Nanobody design against a bacterial DUF4160 protein

The target was a bacterial DUF4160 domain-containing protein, possibly represented here by a single domain, and the binder was a 119-residue nanobody. All structures were computed, and every outcome is a prediction drawn from a modelled interface, not a measurement.

Target sequence: MPTLRIDGYKFRFYSSDQLEPQHVHVLRDKNVAKIWLRPVSVQYNRGYRSEELNAILRLTRENQAVLLEAWYGYFSK

Starting nanobody: QVQLVESGGGLVQAGGSLRLSCAASGYSISSATMGWYRQAPGKERELVAGIFLRIGKTYYADSVKGRFTISRDNAKNTVYLQMNSLKPEDTAVYYCAATYYDGTIRVYWGQGTQVTVSS

This is the structural model for those sequences.
Amino acid sequence: MPTLRIDGYKFRFYSSDQLEPQHVHVLRDKNVAKIWLRPVSVQYNRGYRSEELNAILRLTRENQAVLLEAWYGYFSK
Amino acid sequence: QVQLVESGGGLVQAGGSLRLSCAASGYSISSATMGWYRQAPGKERELVAGIFLRIGKTYYADSVKGRFTISRDNAKNTVYLQMNSLKPEDTAVYYCAATYYDGTIRVYWGQGTQVTVSS
Repeated sequence: MPTLRIDGYKFRFYSSDQLEPQHVHVLRDKNVAKIWLRPVSVQYNRGYRSEELNAILRLTRENQAVLLEAWYGYFSK
Repeated sequence: QVQLVESGGGLVQAGGSLRLSCAASGYSISSATMGWYRQAPGKERELVAGIFLRIGKTYYADSVKGRFTISRDNAKNTVYLQMNSLKPEDTAVYYCAATYYDGTIRVYWGQGTQVTVSS
């Protein structure tokens, strides 16, 4: 299960996720967000305040290529 | 020290074609995941095409599949975006980006090239 660390956040993919559209889980402390990658948008947020969630979305958009690469690398056959 | 310089933008009629170039210096593009992003006025920057280093695959956003082709020429250290069947909604500043991993993830951006598609 790959994890990328960007700006103090863990961007993580889970093995159970392969039946869903491309997404990533963004974790810090007890907070987690599930973020779609095509296009980038929030599906689920537990604990992040709106301002921090917006920063996470910006960071996700800026790193979209490497996050999609990780998704396809993890779930490719 | 990594520099990316985009070129090939301009004004084109709908249905036309353009070829964007991204010349890299300072590092080899064969050591990076390369991407073309675009940003239209009032919208967020989005990835439209990519060459994924670690898995050897290309990526295209749904809005450009079948119309845009990304390619690389390692000898020229250059990445291209061939854009065919252009639509007014493709109007944006197009940015080349290179992502390197050497203990941390580092993303380098070009300054962008304007593409304007007139109807």

Numbering runs sequentially along each chain, without an antibody scheme. The site comprised the target's helical stretch from Arg61 to Gly73, a strand spanning Leu4 to Ile6, and Arg38 in a loop. The nanobody met the helix with framework residues and all three binding loops (CDRs), while CDR3 also reached the strand. Each mutant was made from, and compared with, the best design so far, called the baseline.

1. I55H, in CDR2, ranked far worse and was discarded. Ile55 had rested against target Glu69 and Tyr72. A polar ring may fit there less well than a branched hydrocarbon, but the mutant could not be placed reliably, so the cause remained uncertain.

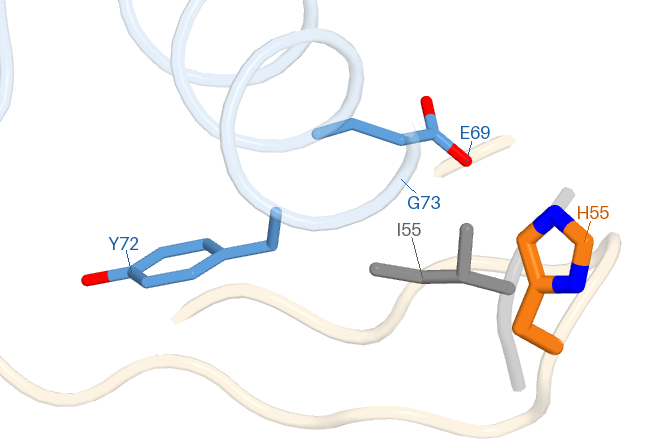
I55H overlaid on the earlier design's pose near target Glu69, Tyr72 and Gly73, with the old side chain gray, the new one orange and target residues blue. Dashes in these pictures mark polar contacts in a single prediction; a bond that most other predictions lack is treated as absent in the text.

2. V107T, in CDR3, increased predicted affinity and became the baseline. Val107 had only grazed target Glu62 and Asn63, whereas threonine hydrogen-bonded to Asn63. Exchanging a methyl for a hydroxyl probably suited this polar neighbour while preserving the side chain's shape.

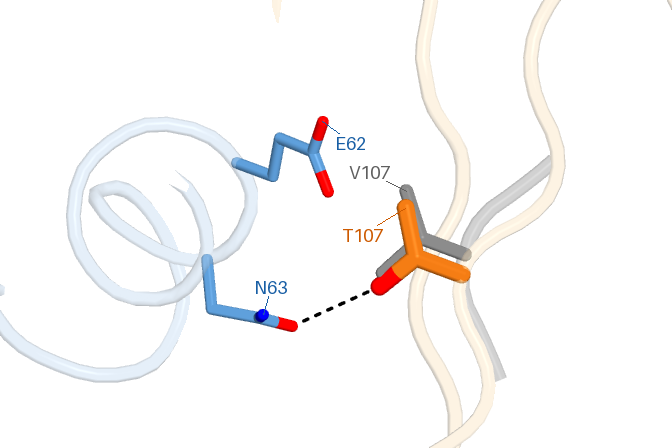
V107T beside target Glu62 and Asn63.

3. Y59V, in CDR2, was predicted to weaken binding and was dropped. Tyr59 had hydrogen-bonded to target Arg38 and lain against Arg38, Leu68 and Tyr72. Valine reached only Leu68, suggesting that it was too short to span the loop and helix. A new bond from the binder's Tyr60 backbone to target Arg38 evidently did not compensate.

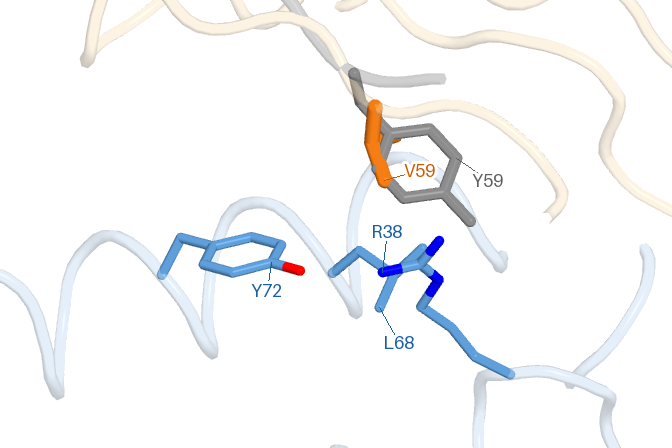
Y59V with target Arg38, Leu68 and Tyr72.

4. F52S, in CDR2, had a strongly negative predicted effect and was not kept. Phe52 had covered target Ala65, Leu68, Glu69 and Tyr72. Serine hydrogen-bonded to Glu69 but left the others, and the binder's Leu47, Leu53 and Arg54 lost their backbone bonds to the helix. The ring probably both buried nonpolar surface and positioned its neighbours.

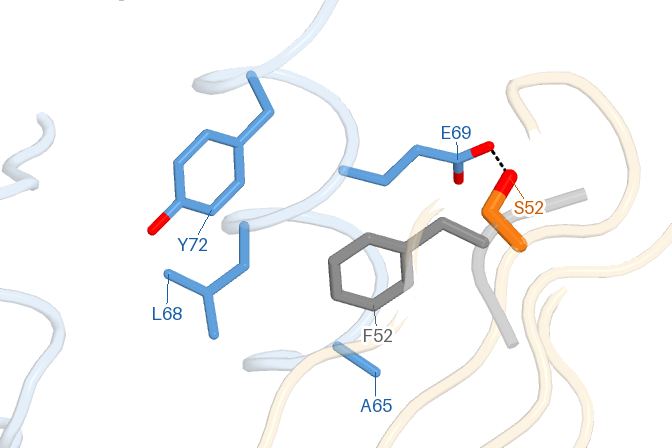
F52S facing target Ala65, Leu68, Glu69 and Tyr72.

5. Y101R, in CDR3, ranked better and was carried forward. Tyr101 had made no stable contact, while arginine leaned on target Val66, which the binder's Ile105 relinquished. Its long, flexible chain may have reached the helix more easily, with a charge suited to nearby target Glu69.

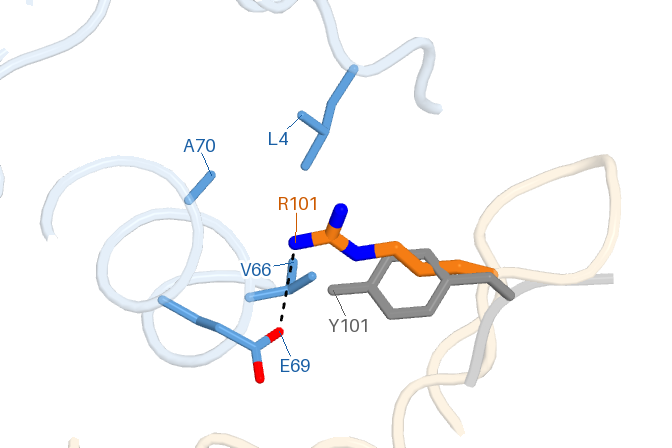
Y101R near target Leu4, Val66, Glu69 and Ala70.

6. L53P/T99S/I105V was predicted to strengthen binding and became the baseline. In CDR2, proline, which lacks an amide hydrogen, gave up the backbone bond from Leu53 to target Glu69. In CDR3, Ser99 retained contact with target Val66, and Val105 still lay against target Leu4 and Ile6 while adding a backbone-to-backbone hydrogen bond with Arg5. The binder's Thr104 also met target Arg5, and its Thr33 met Val66. Closer pairing with the strand may have helped, but no single mutation could be credited.

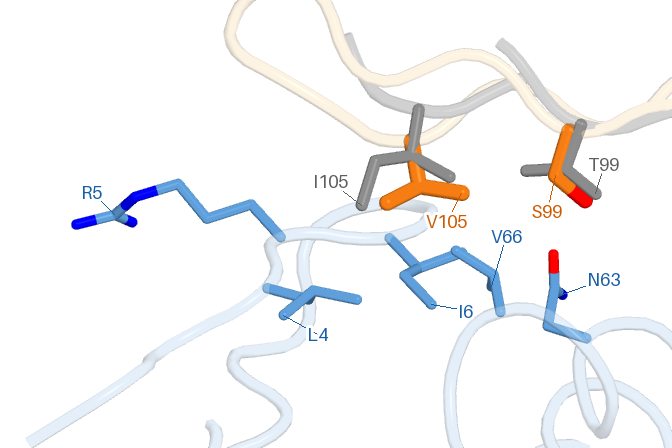
I105V and T99S with target Leu4, Arg5, Ile6, Asn63 and Val66.

7. Y59D/S99R/G103A sharply decreased predicted affinity and was discarded. Asp59 in CDR2 formed a salt bridge with target Arg38 and a hydrogen bond with Tyr72, but left Leu68, and the binder's Asp62 lost its own bridge to Arg38. In CDR3, Arg99 bonded to target Asn63, while Ala103, like glycine, scarcely met Arg5. The new polar contacts may have merely displaced existing ones, although the mutations' effects could not be separated.

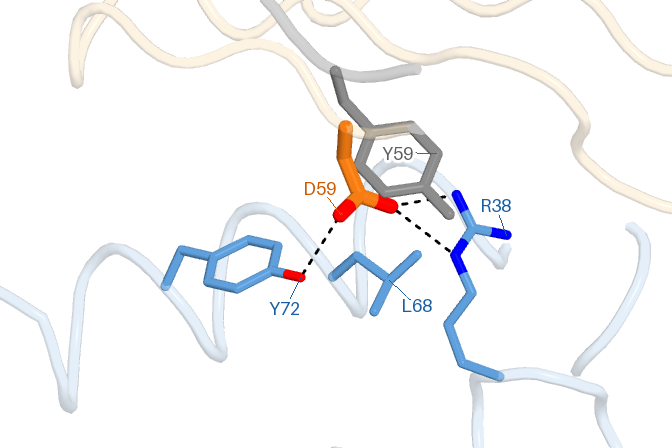
Y59D with target Arg38, Leu68 and Tyr72.

8. F52Y/Y59K/T107S was much less likely to bind, by the model, and was dropped. No dependable pose emerged. In CDR2, the added hydroxyl of Tyr52 might have crowded the helix, and Lys59 might have repelled target Arg38. In CDR3, serine retained a hydroxyl like the one bonded to target Asn63. Which change mattered was unresolved.

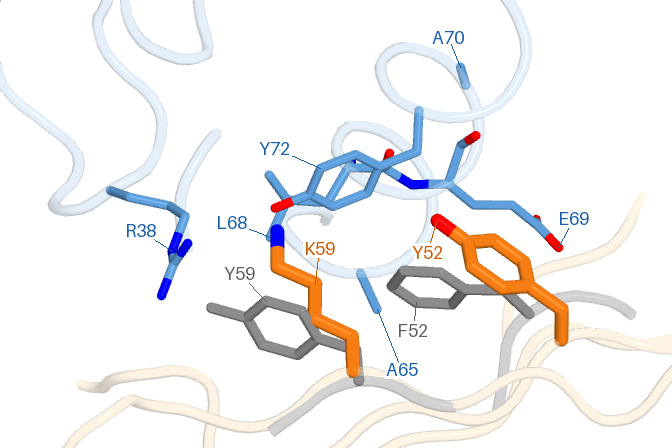
F52Y and Y59K overlaid on the earlier design's pose near target Arg38, Ala65, Leu68, Glu69 and Tyr72.

9. Y59H, in CDR2, ranked about the same, and tyrosine was retained. Histidine lost the hydrogen bond to target Arg38 but still lay against Arg38 and Leu68. Together with the valine result, this suggested that contact with both residues mattered more than the bond.

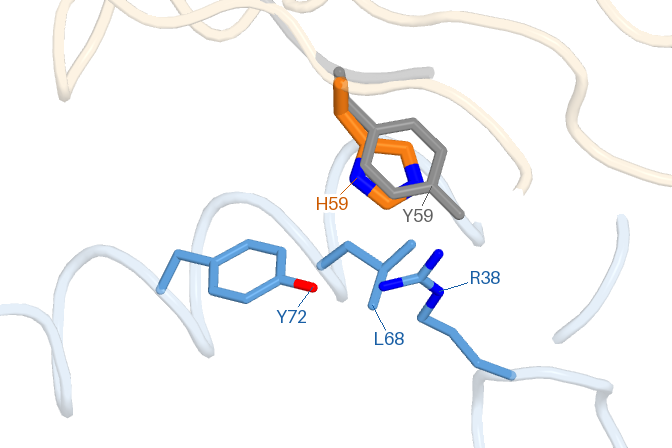
Y59H beside target Arg38, Leu68 and Tyr72.

10. F52L, in CDR2, was predicted to weaken binding greatly and was not kept. Leucine touched only target Glu69, abandoning Ala65, Leu68 and Tyr72. As with serine, the binder's Leu47 and Arg54 lost backbone bonds to target Gln64 and Glu69, respectively. Hydrophobicity alone therefore seemed insufficient without the broad, flat ring.

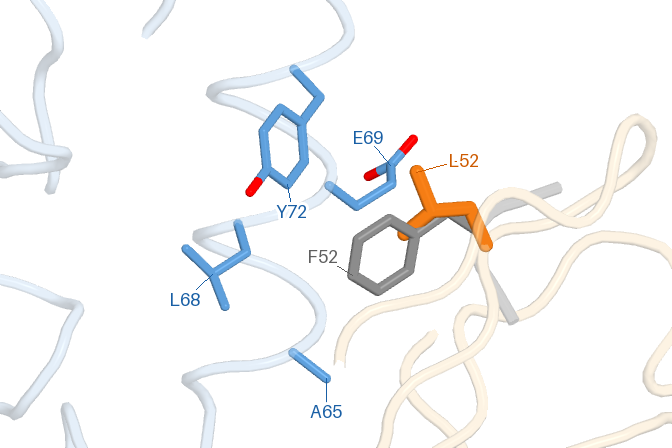
F52L facing target Ala65, Leu68, Glu69 and Tyr72.

11. F52M/R54K/Y59F, all in CDR2, ranked worse and was discarded. Met52 kept target Glu69 and Tyr72 but not Ala65 or Leu68, and Lys54 lost arginine's hold on Glu69. Phe59 left target Arg38 and lay against Ala65, Leu68 and Tyr72, perhaps partly replacing the missing ring. Framework bonds to target Gln64 also disappeared, echoing the other modelled replacements of Phe52 without isolating a cause.

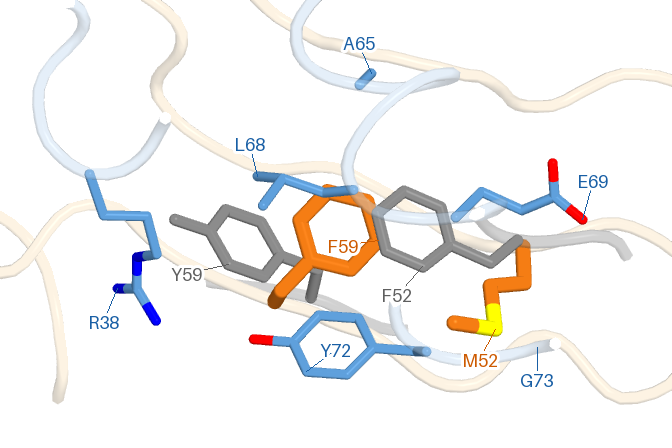
F52M and Y59F with target Arg38, Ala65, Leu68, Glu69 and Tyr72.

12. T104D, in CDR3, left predicted affinity essentially unchanged and was not adopted. Aspartate kept threonine's contact with target Arg5 and added a salt bridge. The attraction may have been offset by the cost of stripping water from both charges.

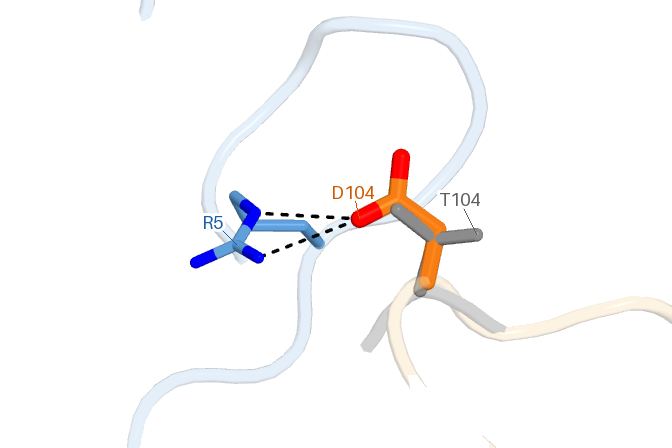
T104D beside target Arg5.

13. G103D, in CDR3, had a neutral predicted effect, and glycine stayed. Both residues only brushed target Arg5, so the added charge apparently lay too far away to contribute.

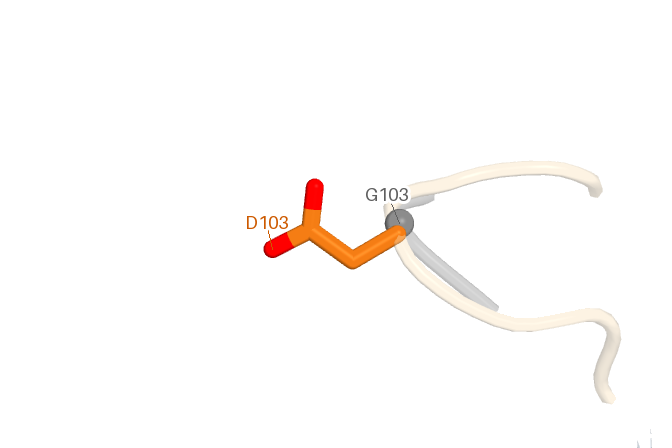
G103D, with no target residue close enough to be drawn.

14. V105I, in CDR3, ranked level with the baseline, which kept valine. The restored isoleucine maintained the contacts with target Leu4 and Ile6 and the backbone bond to Arg5, and also reached Val66. Either branched hydrocarbon thus seemed suitable, and valine itself was unlikely to explain the gain of mutant 6.

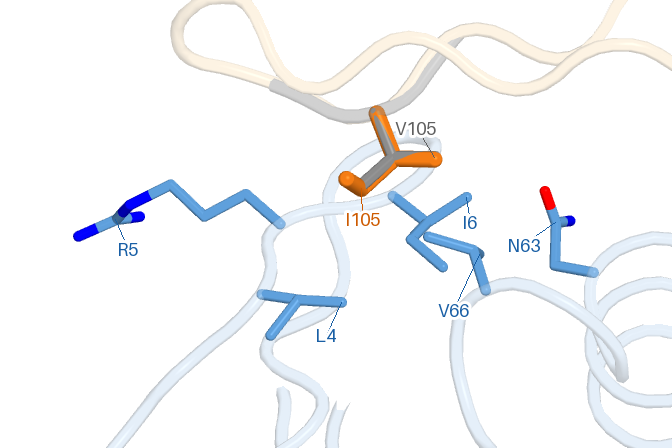
V105I with target Leu4, Arg5, Ile6, Asn63 and Val66.

15. R54S/I55K/V105H lowered predicted affinity substantially and was dropped. In CDR2, Ser54 and Lys55 lost the contacts with target Glu69 and Tyr72, respectively. In CDR3, His105 kept target Leu4 but lost Ile6 and the backbone bond to Arg5. Polar residues probably suited the nonpolar patches poorly, but with contacts lost on both helix and strand, no single mutation could be blamed.

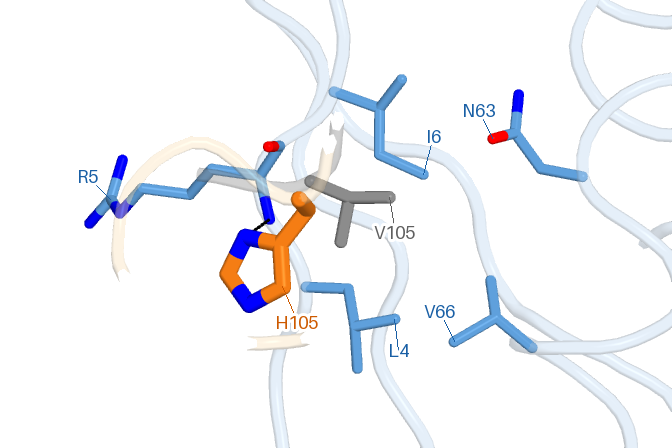
V105H with target Leu4, Arg5, Ile6, Asn63 and Val66.

16. K57R/T58I/D102G made no appreciable difference to predicted binding and was not adopted. None of the original residues had held a stable contact. Arg57 in CDR2 now reached target Tyr72, while neighbouring Ile58 and Gly102 in CDR3 stayed unengaged, consistent with peripheral positions.

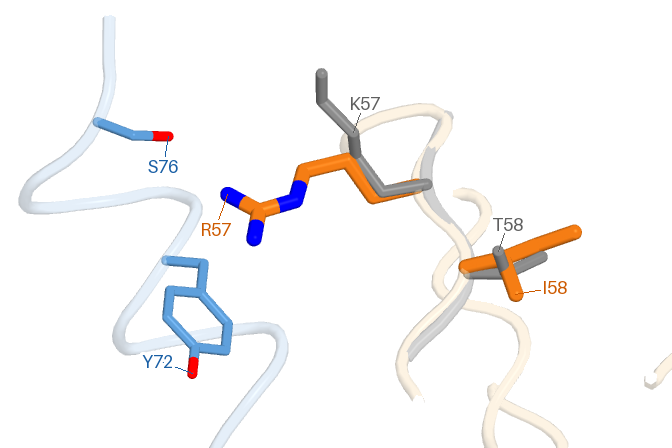
K57R and T58I near target Tyr72 and Ser76.

The best design was mutant 6, which carried L53P/T99S/Y101R/I105V/T107T's threonine and ranked far better than the start. In its confidently modelled interface, the binder's Arg101 also touched target Leu4 and formed a salt bridge with Glu69.

Final nanobody: QVQLVESGGGLVQAGGSLRLSCAASGYSISSATMGWYRQAPGKERELVAGIFPRIGKTYYADSVKGRFTISRDNAKNTVYLQMNSLKPEDTAVYYCAASYRDGTVRTYWGQGTQVTVSS

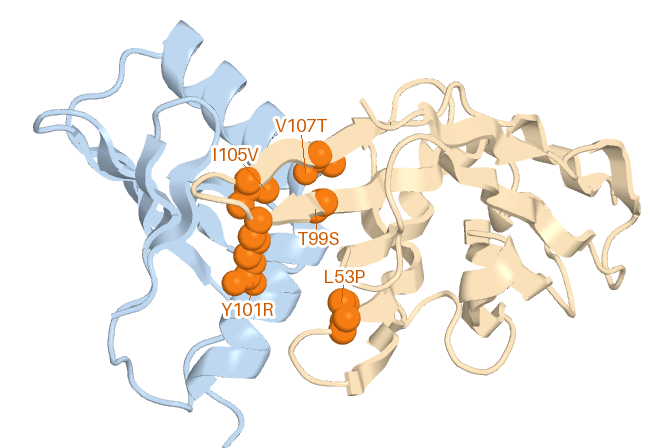
The final complex, with the target pale blue, the binder pale orange and side chains that differ from the start as orange spheres.

For this target, the predictions favoured phenylalanine at binder position 52, covering target Ala65, Leu68, Glu69 and Tyr72. Beside it they favoured retaining Arg54 and Ile55, with tyrosine or histidine at 59 spanning target Arg38 and Leu68. In CDR3 they favoured arginine at 101, valine or isoleucine at 105 against the target strand, and threonine at 107 for target Asn63. Binder Thr33, Tyr37, Glu44, Leu47, Asp62 and Trp109 completed the modelled interface but were never varied. The predictions argued against smaller side chains at 52, histidine at 55, valine at 59 and, less certainly, a polar residue at 105. Added negative charge near target Arg5 brought no predicted benefit.